# Nanobody mutations at the surface of a Spirochaetota carrier domain

A phenylalanine flanked by isoleucines, with charged residues nearby, marks a largely helical site on the target, a carrier domain-containing protein from Spirochaetota. All structures and effects on binding described here come from computation, and none has been measured.

Target sequence: MNPSEKDIEQFIIIRDIISKVTKINKDEIMINSRLYEELKVDPFYSAEIKLLIEEAFHVAINDIEVMNVANIRDIIEIVNEYLQSPDSDFD

Starting nanobody sequence: QVQLQESGGGLVQAGGSLRLSCVASGRISSDTVMVWFRQAPGKERKFVAAIIQGLEAYAESVKGRFTISRDNAKNTVHLQMNSLKPEDTAVYYCHSRNFDTGPEYWGKGTQVTVSS

The two are predicted to dock like this:
Amino acid sequence: MNPSEKDIEQFIIIRDIISKVTKINKDEIMINSRLYEELKVDPFYSAEIKLLIEEAFHVAINDIEVMNVANIRDIIEIVNEYLQSPDSDFD
Amino acid sequence: QVQLQESGGGLVQAGGSLRLSCVASGRISSDTVMVWFRQAPGKERKFVAAIIQGLEAYAESVKGRFTISRDNAKNTVHLQMNSLKPEDTAVYYCHSRNFDTGPEYWGKGTQVTVSS
């Protein structure tokens, strides 16, 4: 039940990171907005966005897993996998 | 300041539907999470559903039966309740909070009573 409330907090953090890096207005960023096709996020920013997300959640996201990210919901799913993993304690 | 006013509660037979509305006075920003809670007599207030920018969250007990939505033009949040059960009987409260430590606001609640 309460995991969905955590998703809301994670959404806001990730949305704000994307907005800050790309200058896209955060009011236009929805959970299912397609980052590249709809929001037109320049892939040039992808590494910086990934680093900031890793810092915010204290995770280390595998580059292979980010290749198929379409939207923030996908990012939340990846972050939650790392937070629930027995190996999630990275420095 | 934000003031929240719920409406749409009432008495309905099991299997029926109700649509709750919550009108907000004052500004609701993109950081504001709008939430429905409910409280049955003698029980703790429990989470029902929340919405922010297309992200919908539901308590397991209402998934598939309830739908939360937001009408930004009217500054209003709705809870469509279908397939109602007697255990859905409660006072339903509208609640708003920001992600950070900003203020929280509560409505006065609207009674929903589901008869068998």

In the starting model, the nanobody's second complementarity-determining region (CDR2) lies over target Ile8, Phe11 and Ile12. CDR1 meets target Arg15, Lys26 and Asp27, while CDR3 reaches target Glu9 and Ile12. Numbering is sequential along each chain and follows no antibody scheme. Every mutation is made in the nanobody, and each mutant is built on and compared with the reference, the best design up to that point.

## 1. Aspartate at position 53

The first mutant has aspartate in place of Gln53, in CDR2. The glutamine rests against target Phe11 and Met30 and hydrogen-bonds to target Arg15 and the backbone of Lys26 and Asp27. Its own backbone pairs with that of target Ile31.

Predicted binding is far weaker, and the complex cannot be modelled reliably. The shorter, charged aspartate probably cannot reproduce this network. The starting design remains the reference.

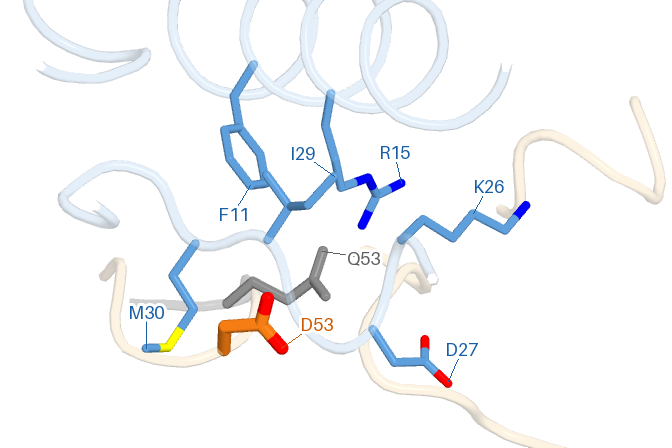
Aspartate (orange) in place of Gln53 (gray), with target residues including Phe11, Arg15 and Met30 in blue. The close-ups each come from a single predicted structure, whose polar contacts are dashed; a bond that most other predictions lack is treated as absent in the text.

## 2. Proline at position 59

Proline in place of Ala59 alters a CDR2 residue with no stable target contact. Predicted binding is essentially unchanged, and the mutation is not kept. Proline makes no stable contact either, suggesting that this position lies outside the interface.

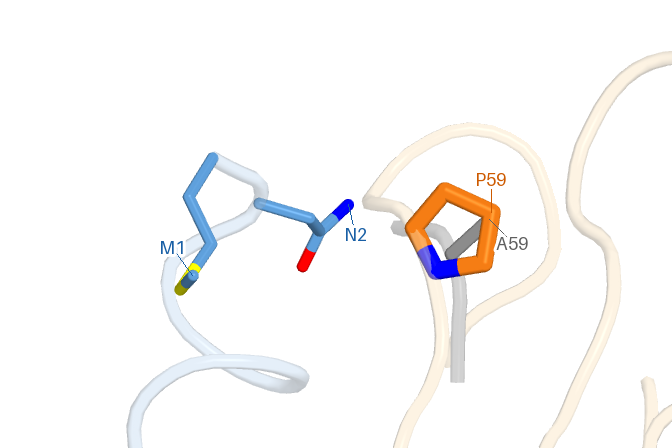
Proline in place of Ala59, with target Met1 and Asn2.

## 3. Tryptophan at position 53

Tryptophan in place of Gln53 puts a large ring system where the amide bonds to target Arg15 and the nearby backbone. This is expected to reduce affinity greatly, and no dependable pose emerges. Tryptophan presumably matches neither the shape nor the hydrogen-bonding pattern of glutamine.

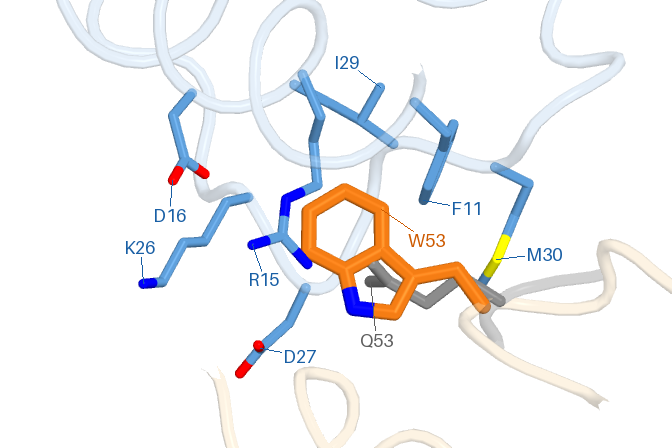
Tryptophan in place of Gln53, overlaid on the reference pose beside target Phe11, Arg15 and Lys26.

## 4. Threonine at position 52

Threonine in place of Ile52 changes the CDR2 residue that sits against target Ile8, Phe11 and Ile12. Predicted binding is much weaker, with the nanobody's placement uncertain. Threonine keeps the β-branch but is smaller and more polar, so it likely covers this hydrophobic patch poorly.

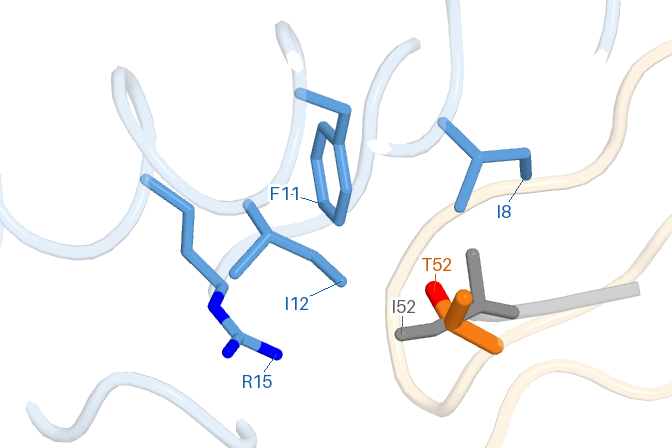
Threonine in place of Ile52, with target Ile8, Phe11 and Ile12.

## 5. Proline at position 52

This mutant carries proline in place of Ile52, opposite the same three hydrophobic target residues. The expected reduction in affinity is large, and the model gives no trustworthy contacts. Proline lacks isoleucine's reach and may also distort the loop.

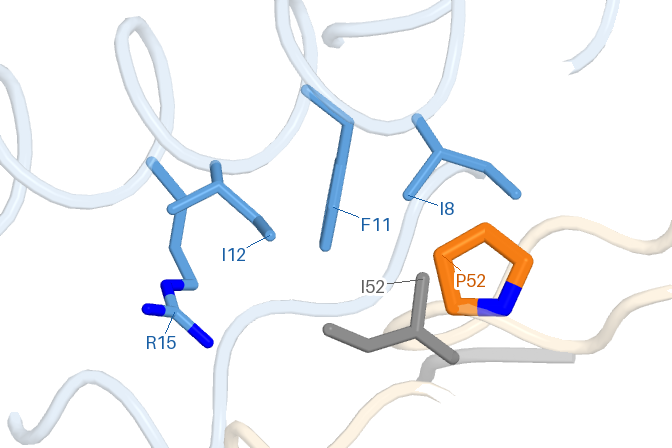
Proline in place of Ile52, overlaid on the reference pose near target Ile8, Phe11 and Ile12.

## 6. Aspartate at position 104

Aspartate in place of Glu104 shortens an acidic CDR3 side chain that has no persistent contact with the target. Predicted binding is stronger, and this mutant becomes the reference. Asp104 has no persistent contact either, so the contacts do not explain the gain.

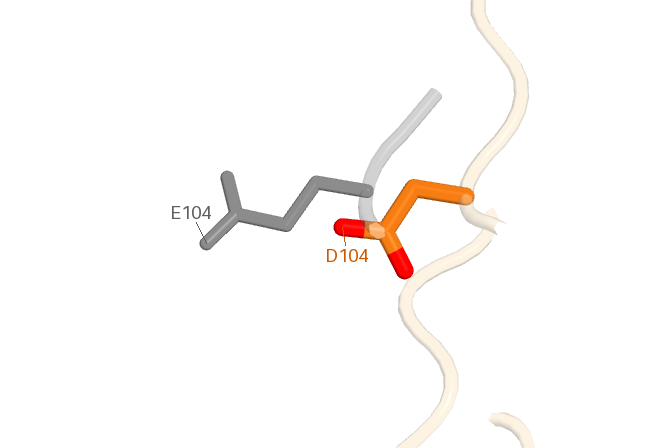
Aspartate in place of Glu104, with no target residue near enough to draw.

## 7. Tyrosine at position 52

With Asp104 carried forward, tyrosine in place of Ile52 brings an aromatic ring to the contact with target Ile8, Phe11 and Ile12. Predicted binding is far weaker, and no reliable arrangement is found. The long, flat side chain may not fit the space that isoleucine fills.

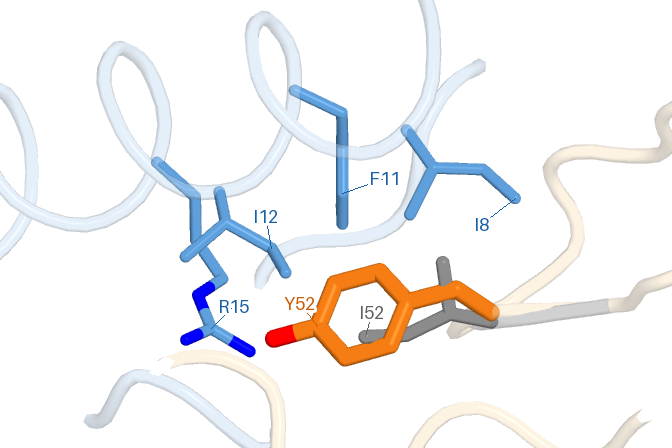
Tyrosine in place of Ile52, overlaid on the reference pose with target Ile8, Phe11 and Ile12.

## 8. Methionine at position 52

Methionine in place of Ile52 offers a flexible, unbranched side chain to the patch around target Phe11. It is expected to reduce affinity sharply, and the pose is unresolved. Since methionine is also nonpolar, shape appears to matter as well as hydrophobicity.

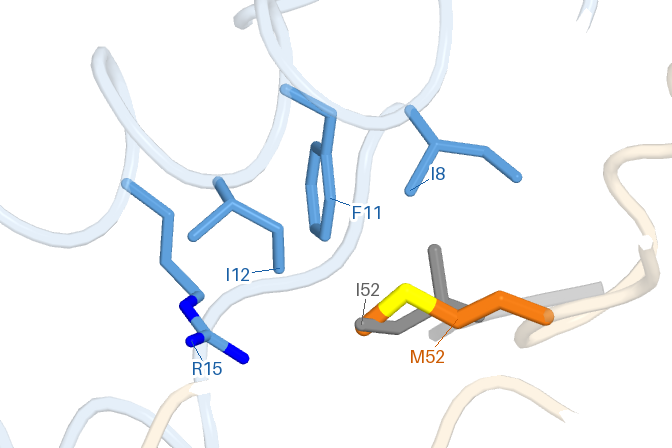
Methionine in place of Ile52, with target Ile8, Phe11 and Ile12.

## 9. Tryptophan at position 52

Tryptophan in place of Ile52 sets the largest side chain where isoleucine meets target Ile8, Phe11 and Ile12. Predicted binding is much weaker, without a credible docked structure. The rings probably crowd the target helix.

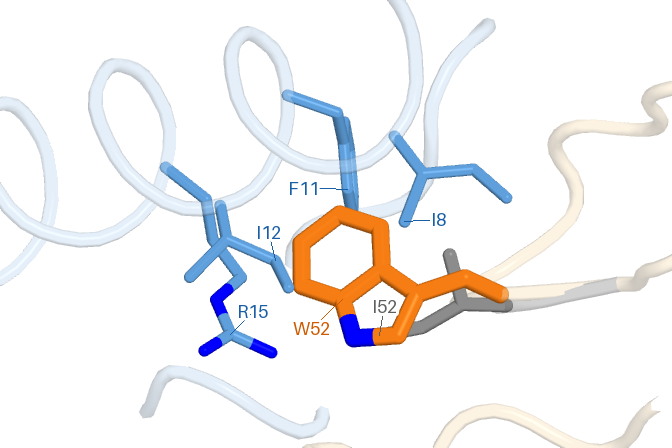
Tryptophan in place of Ile52, overlaid on the reference pose beside target Ile8, Phe11 and Ile12.

## 10. Leucine at position 53

Leucine in place of Gln53 removes the amide. In the current reference, the glutamine bonds to the backbone of target Ile29 instead of Asp27, keeping its other contacts. The mutation is expected to reduce affinity greatly and leaves the binding geometry undetermined. Similar bulk seems insufficient without side-chain hydrogen bonds.

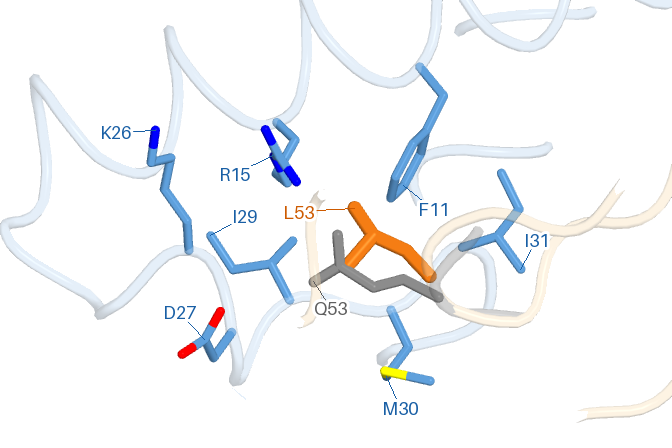
Leucine in place of Gln53, overlaid on the reference pose with target Arg15, Lys26 and Ile29.

## 11. Alanine at position 52

Alanine in place of Ile52 trims the side chain touching target Ile8, Phe11 and Ile12 to a methyl group. Predicted binding is far weaker, and the nanobody cannot be placed with confidence. A methyl group likely leaves a gap over the patch.

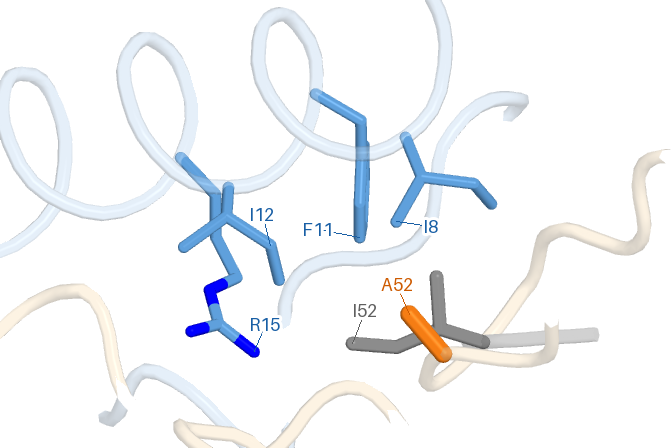
Alanine in place of Ile52, with target Ile8, Phe11 and Ile12.

## 12. Aspartate at position 55

Aspartate in place of Leu55 adds a charge where the CDR2 leucine nestles among target Asp7, Ile8, Phe11 and Ile31. A large reduction in affinity is expected, and no convincing complex results. Burying a carboxylate among nonpolar groups, close to target Asp7, is probably costly.

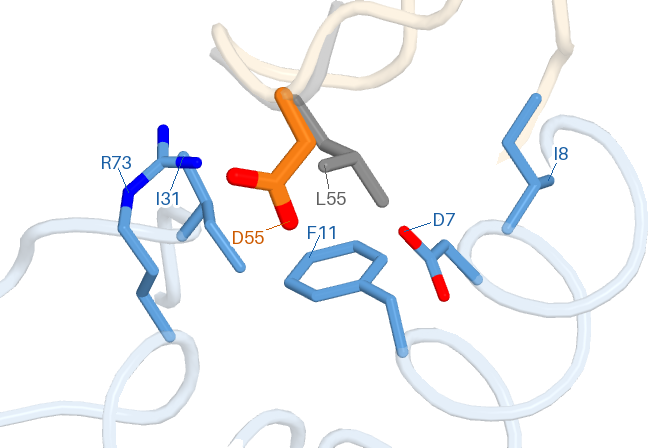
Aspartate in place of Leu55, overlaid on the reference pose near target Asp7, Phe11 and Ile31.

## 13. Phenylalanine at position 55

Phenylalanine in place of Leu55 enlarges the hydrophobic group against target Asp7, Ile8, Phe11 and Ile31. Predicted binding is weaker. The ring keeps those neighbours, but nanobody Ile52 loses contact with target Ile8, suggesting that the new shape disturbs adjacent packing.

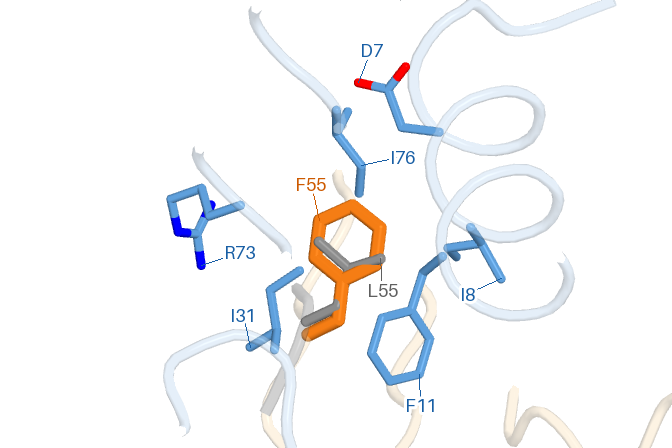
Phenylalanine in place of Leu55, with target Asp7, Ile8, Phe11 and Ile31.

## 14. Methionine at position 54

Methionine in place of Gly54 adds a side chain where CDR2 only grazes target Met30, Ile31 and Arg73. This is expected to reduce affinity severely, and the modelled pose is unreliable. There may be too little room, or the loop may need glycine's backbone freedom.

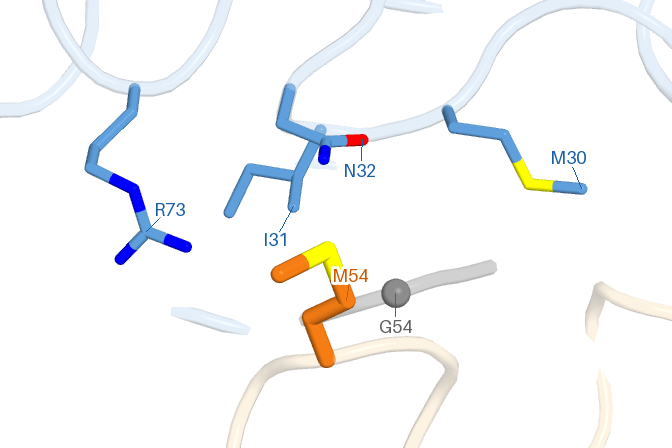
Methionine in place of Gly54, with target Met30, Ile31 and Arg73.

## 15. Tyrosine at position 31

Tyrosine in place of Asp31 removes a CDR1 charge that forms salt bridges with target Arg15 and Lys26 but lies near the similarly charged target Asp16. The mutation is expected to enhance affinity, and the mutant becomes the reference.

Tyr31 lies against target Ile12 and Asp16 and hydrogen-bonds to target Asp16 and Lys26. These contacts, together with relief of the charge repulsion, plausibly outweigh the lost salt bridges.

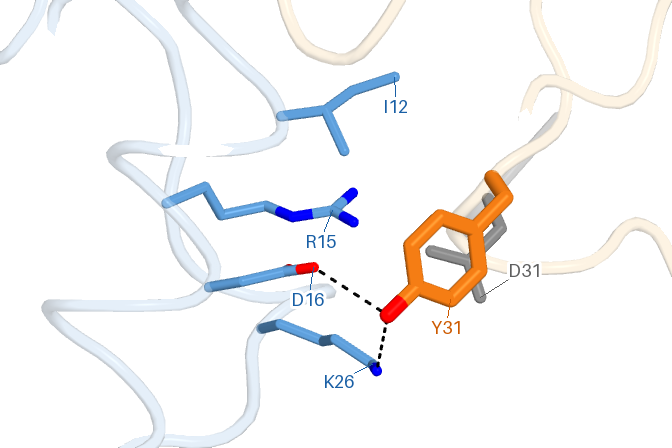
Tyrosine in place of Asp31, with target Ile12, Arg15, Asp16 and Lys26.

## 16. Isoleucine at position 55

Isoleucine in place of Leu55 moves the branch point of a side chain that, in the Tyr31 reference, touches target Ile8, Phe11 and Ile31. Predicted binding is weaker. Those contacts persist, but nanobody Ile52 loses target Phe11 and nanobody Ala57 loses target Ser4. The altered branching may shift how CDR2 sits.

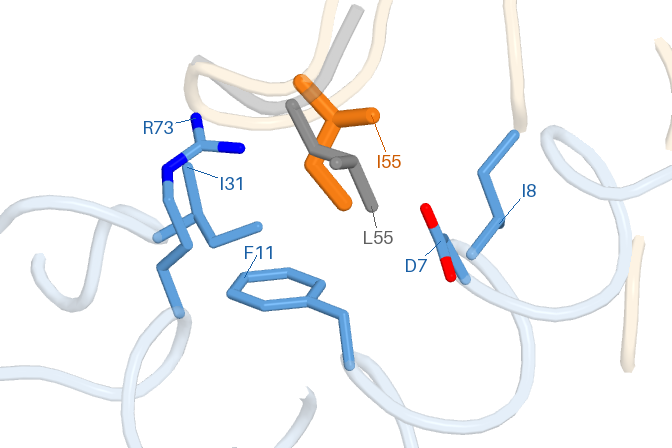
Isoleucine in place of Leu55, with target Ile8, Phe11 and Ile31.

## 17. Glutamine at position 55

Glutamine in place of Leu55 presents a neutral amide where leucine meets target Ile8, Phe11 and Ile31. Predicted binding is far weaker, with no well-defined pose. This surface apparently disfavors polar groups even when they are uncharged.

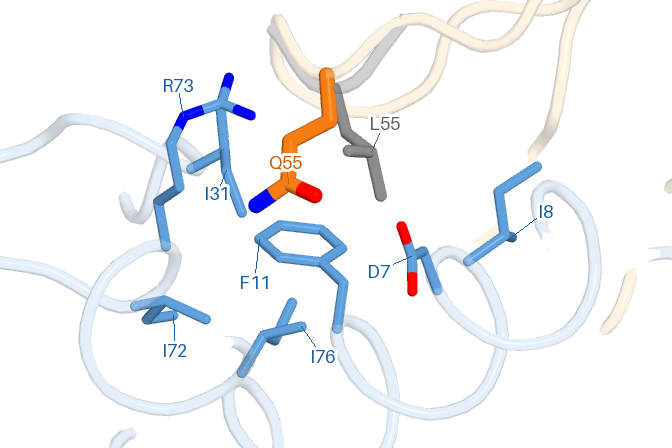
Glutamine in place of Leu55, overlaid on the reference pose beside target Ile8, Phe11 and Ile31.

## 18. Phenylalanine at position 58

Phenylalanine in place of Tyr58 takes the hydroxyl from a CDR2 residue that just brushes target Ser4. Expected affinity is about the same, and the reference keeps tyrosine. Phe58 has no lasting target contact, so the hydroxyl probably contributes little.

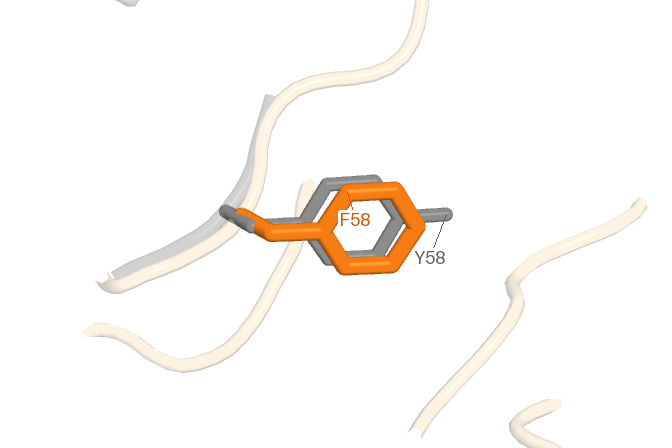
Phenylalanine in place of Tyr58, with no target residue close enough to show.

## 19. Glutamate at position 53

Glutamate in place of Gln53 keeps the length of the side chain that bonds to target Arg15 and the backbone of Lys26 and Ile29. It is expected to reduce affinity greatly, and no pose can be trusted. A carboxylate cannot donate hydrogen bonds to backbone carbonyls as an amide can, which likely explains the loss.

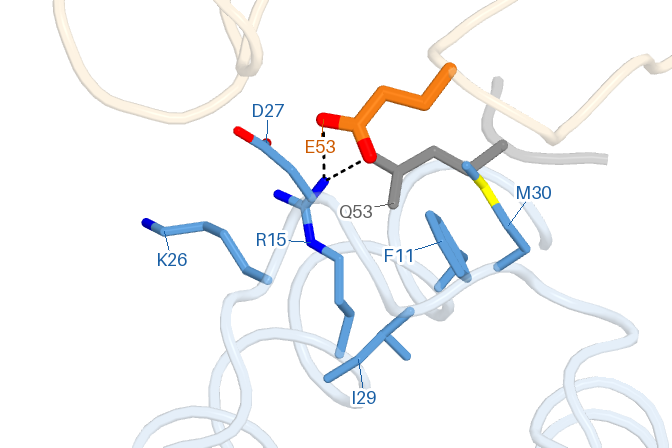
Glutamate in place of Gln53, with target Arg15, Lys26, Asp27 and Ile29.

## The resulting design and the target's preferences

The best design has tyrosine in place of Asp31 and aspartate in place of Glu104. Its predicted binding is far stronger than that of the starting nanobody, although the interface is modelled with only moderate confidence.

Final nanobody sequence: QVQLQESGGGLVQAGGSLRLSCVASGRISSYTVMVWFRQAPGKERKFVAAIIQGLEAYAESVKGRFTISRDNAKNTVHLQMNSLKPEDTAVYYCHSRNFDTGPDYWGKGTQVTVSS

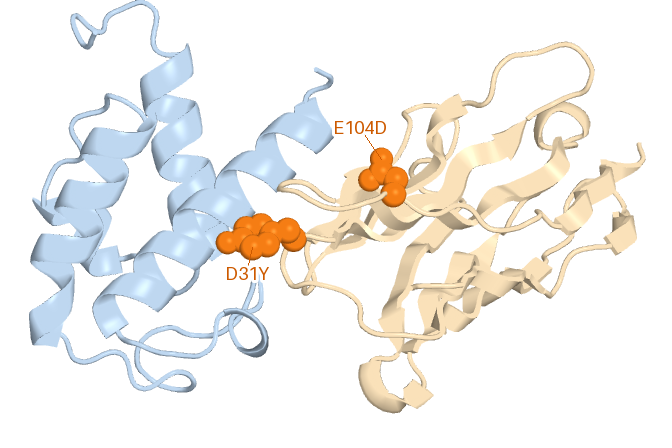
The final complex, with the target pale blue, the nanobody pale orange and its Tyr31 and Asp104 side chains as orange spheres.

The predictions favor a closely fitted CDR2 around target Phe11. Nanobody Ile52 supplies a branched hydrophobic side chain, Gln53 an amide that both donates and accepts hydrogen bonds, and Leu55 a nonpolar fit against target Ile8, Phe11 and Ile31. Glycine is preferred to methionine at position 54.

Outside this core, the predictions favor tyrosine over aspartate at position 31, beside target Asp16, and aspartate at position 104 for no evident structural reason. The final model also has nanobody Phe99 against the target helix and a salt bridge from nanobody Arg97 to target Glu5, neither tested by mutation. Positions 58 and 59 tolerate the single mutation tried at each. Above all, the predictions favor leaving positions 52 to 55 intact, avoiding a change of shape at 52, loss of the amide at 53, bulk at 54 and polarity at 55.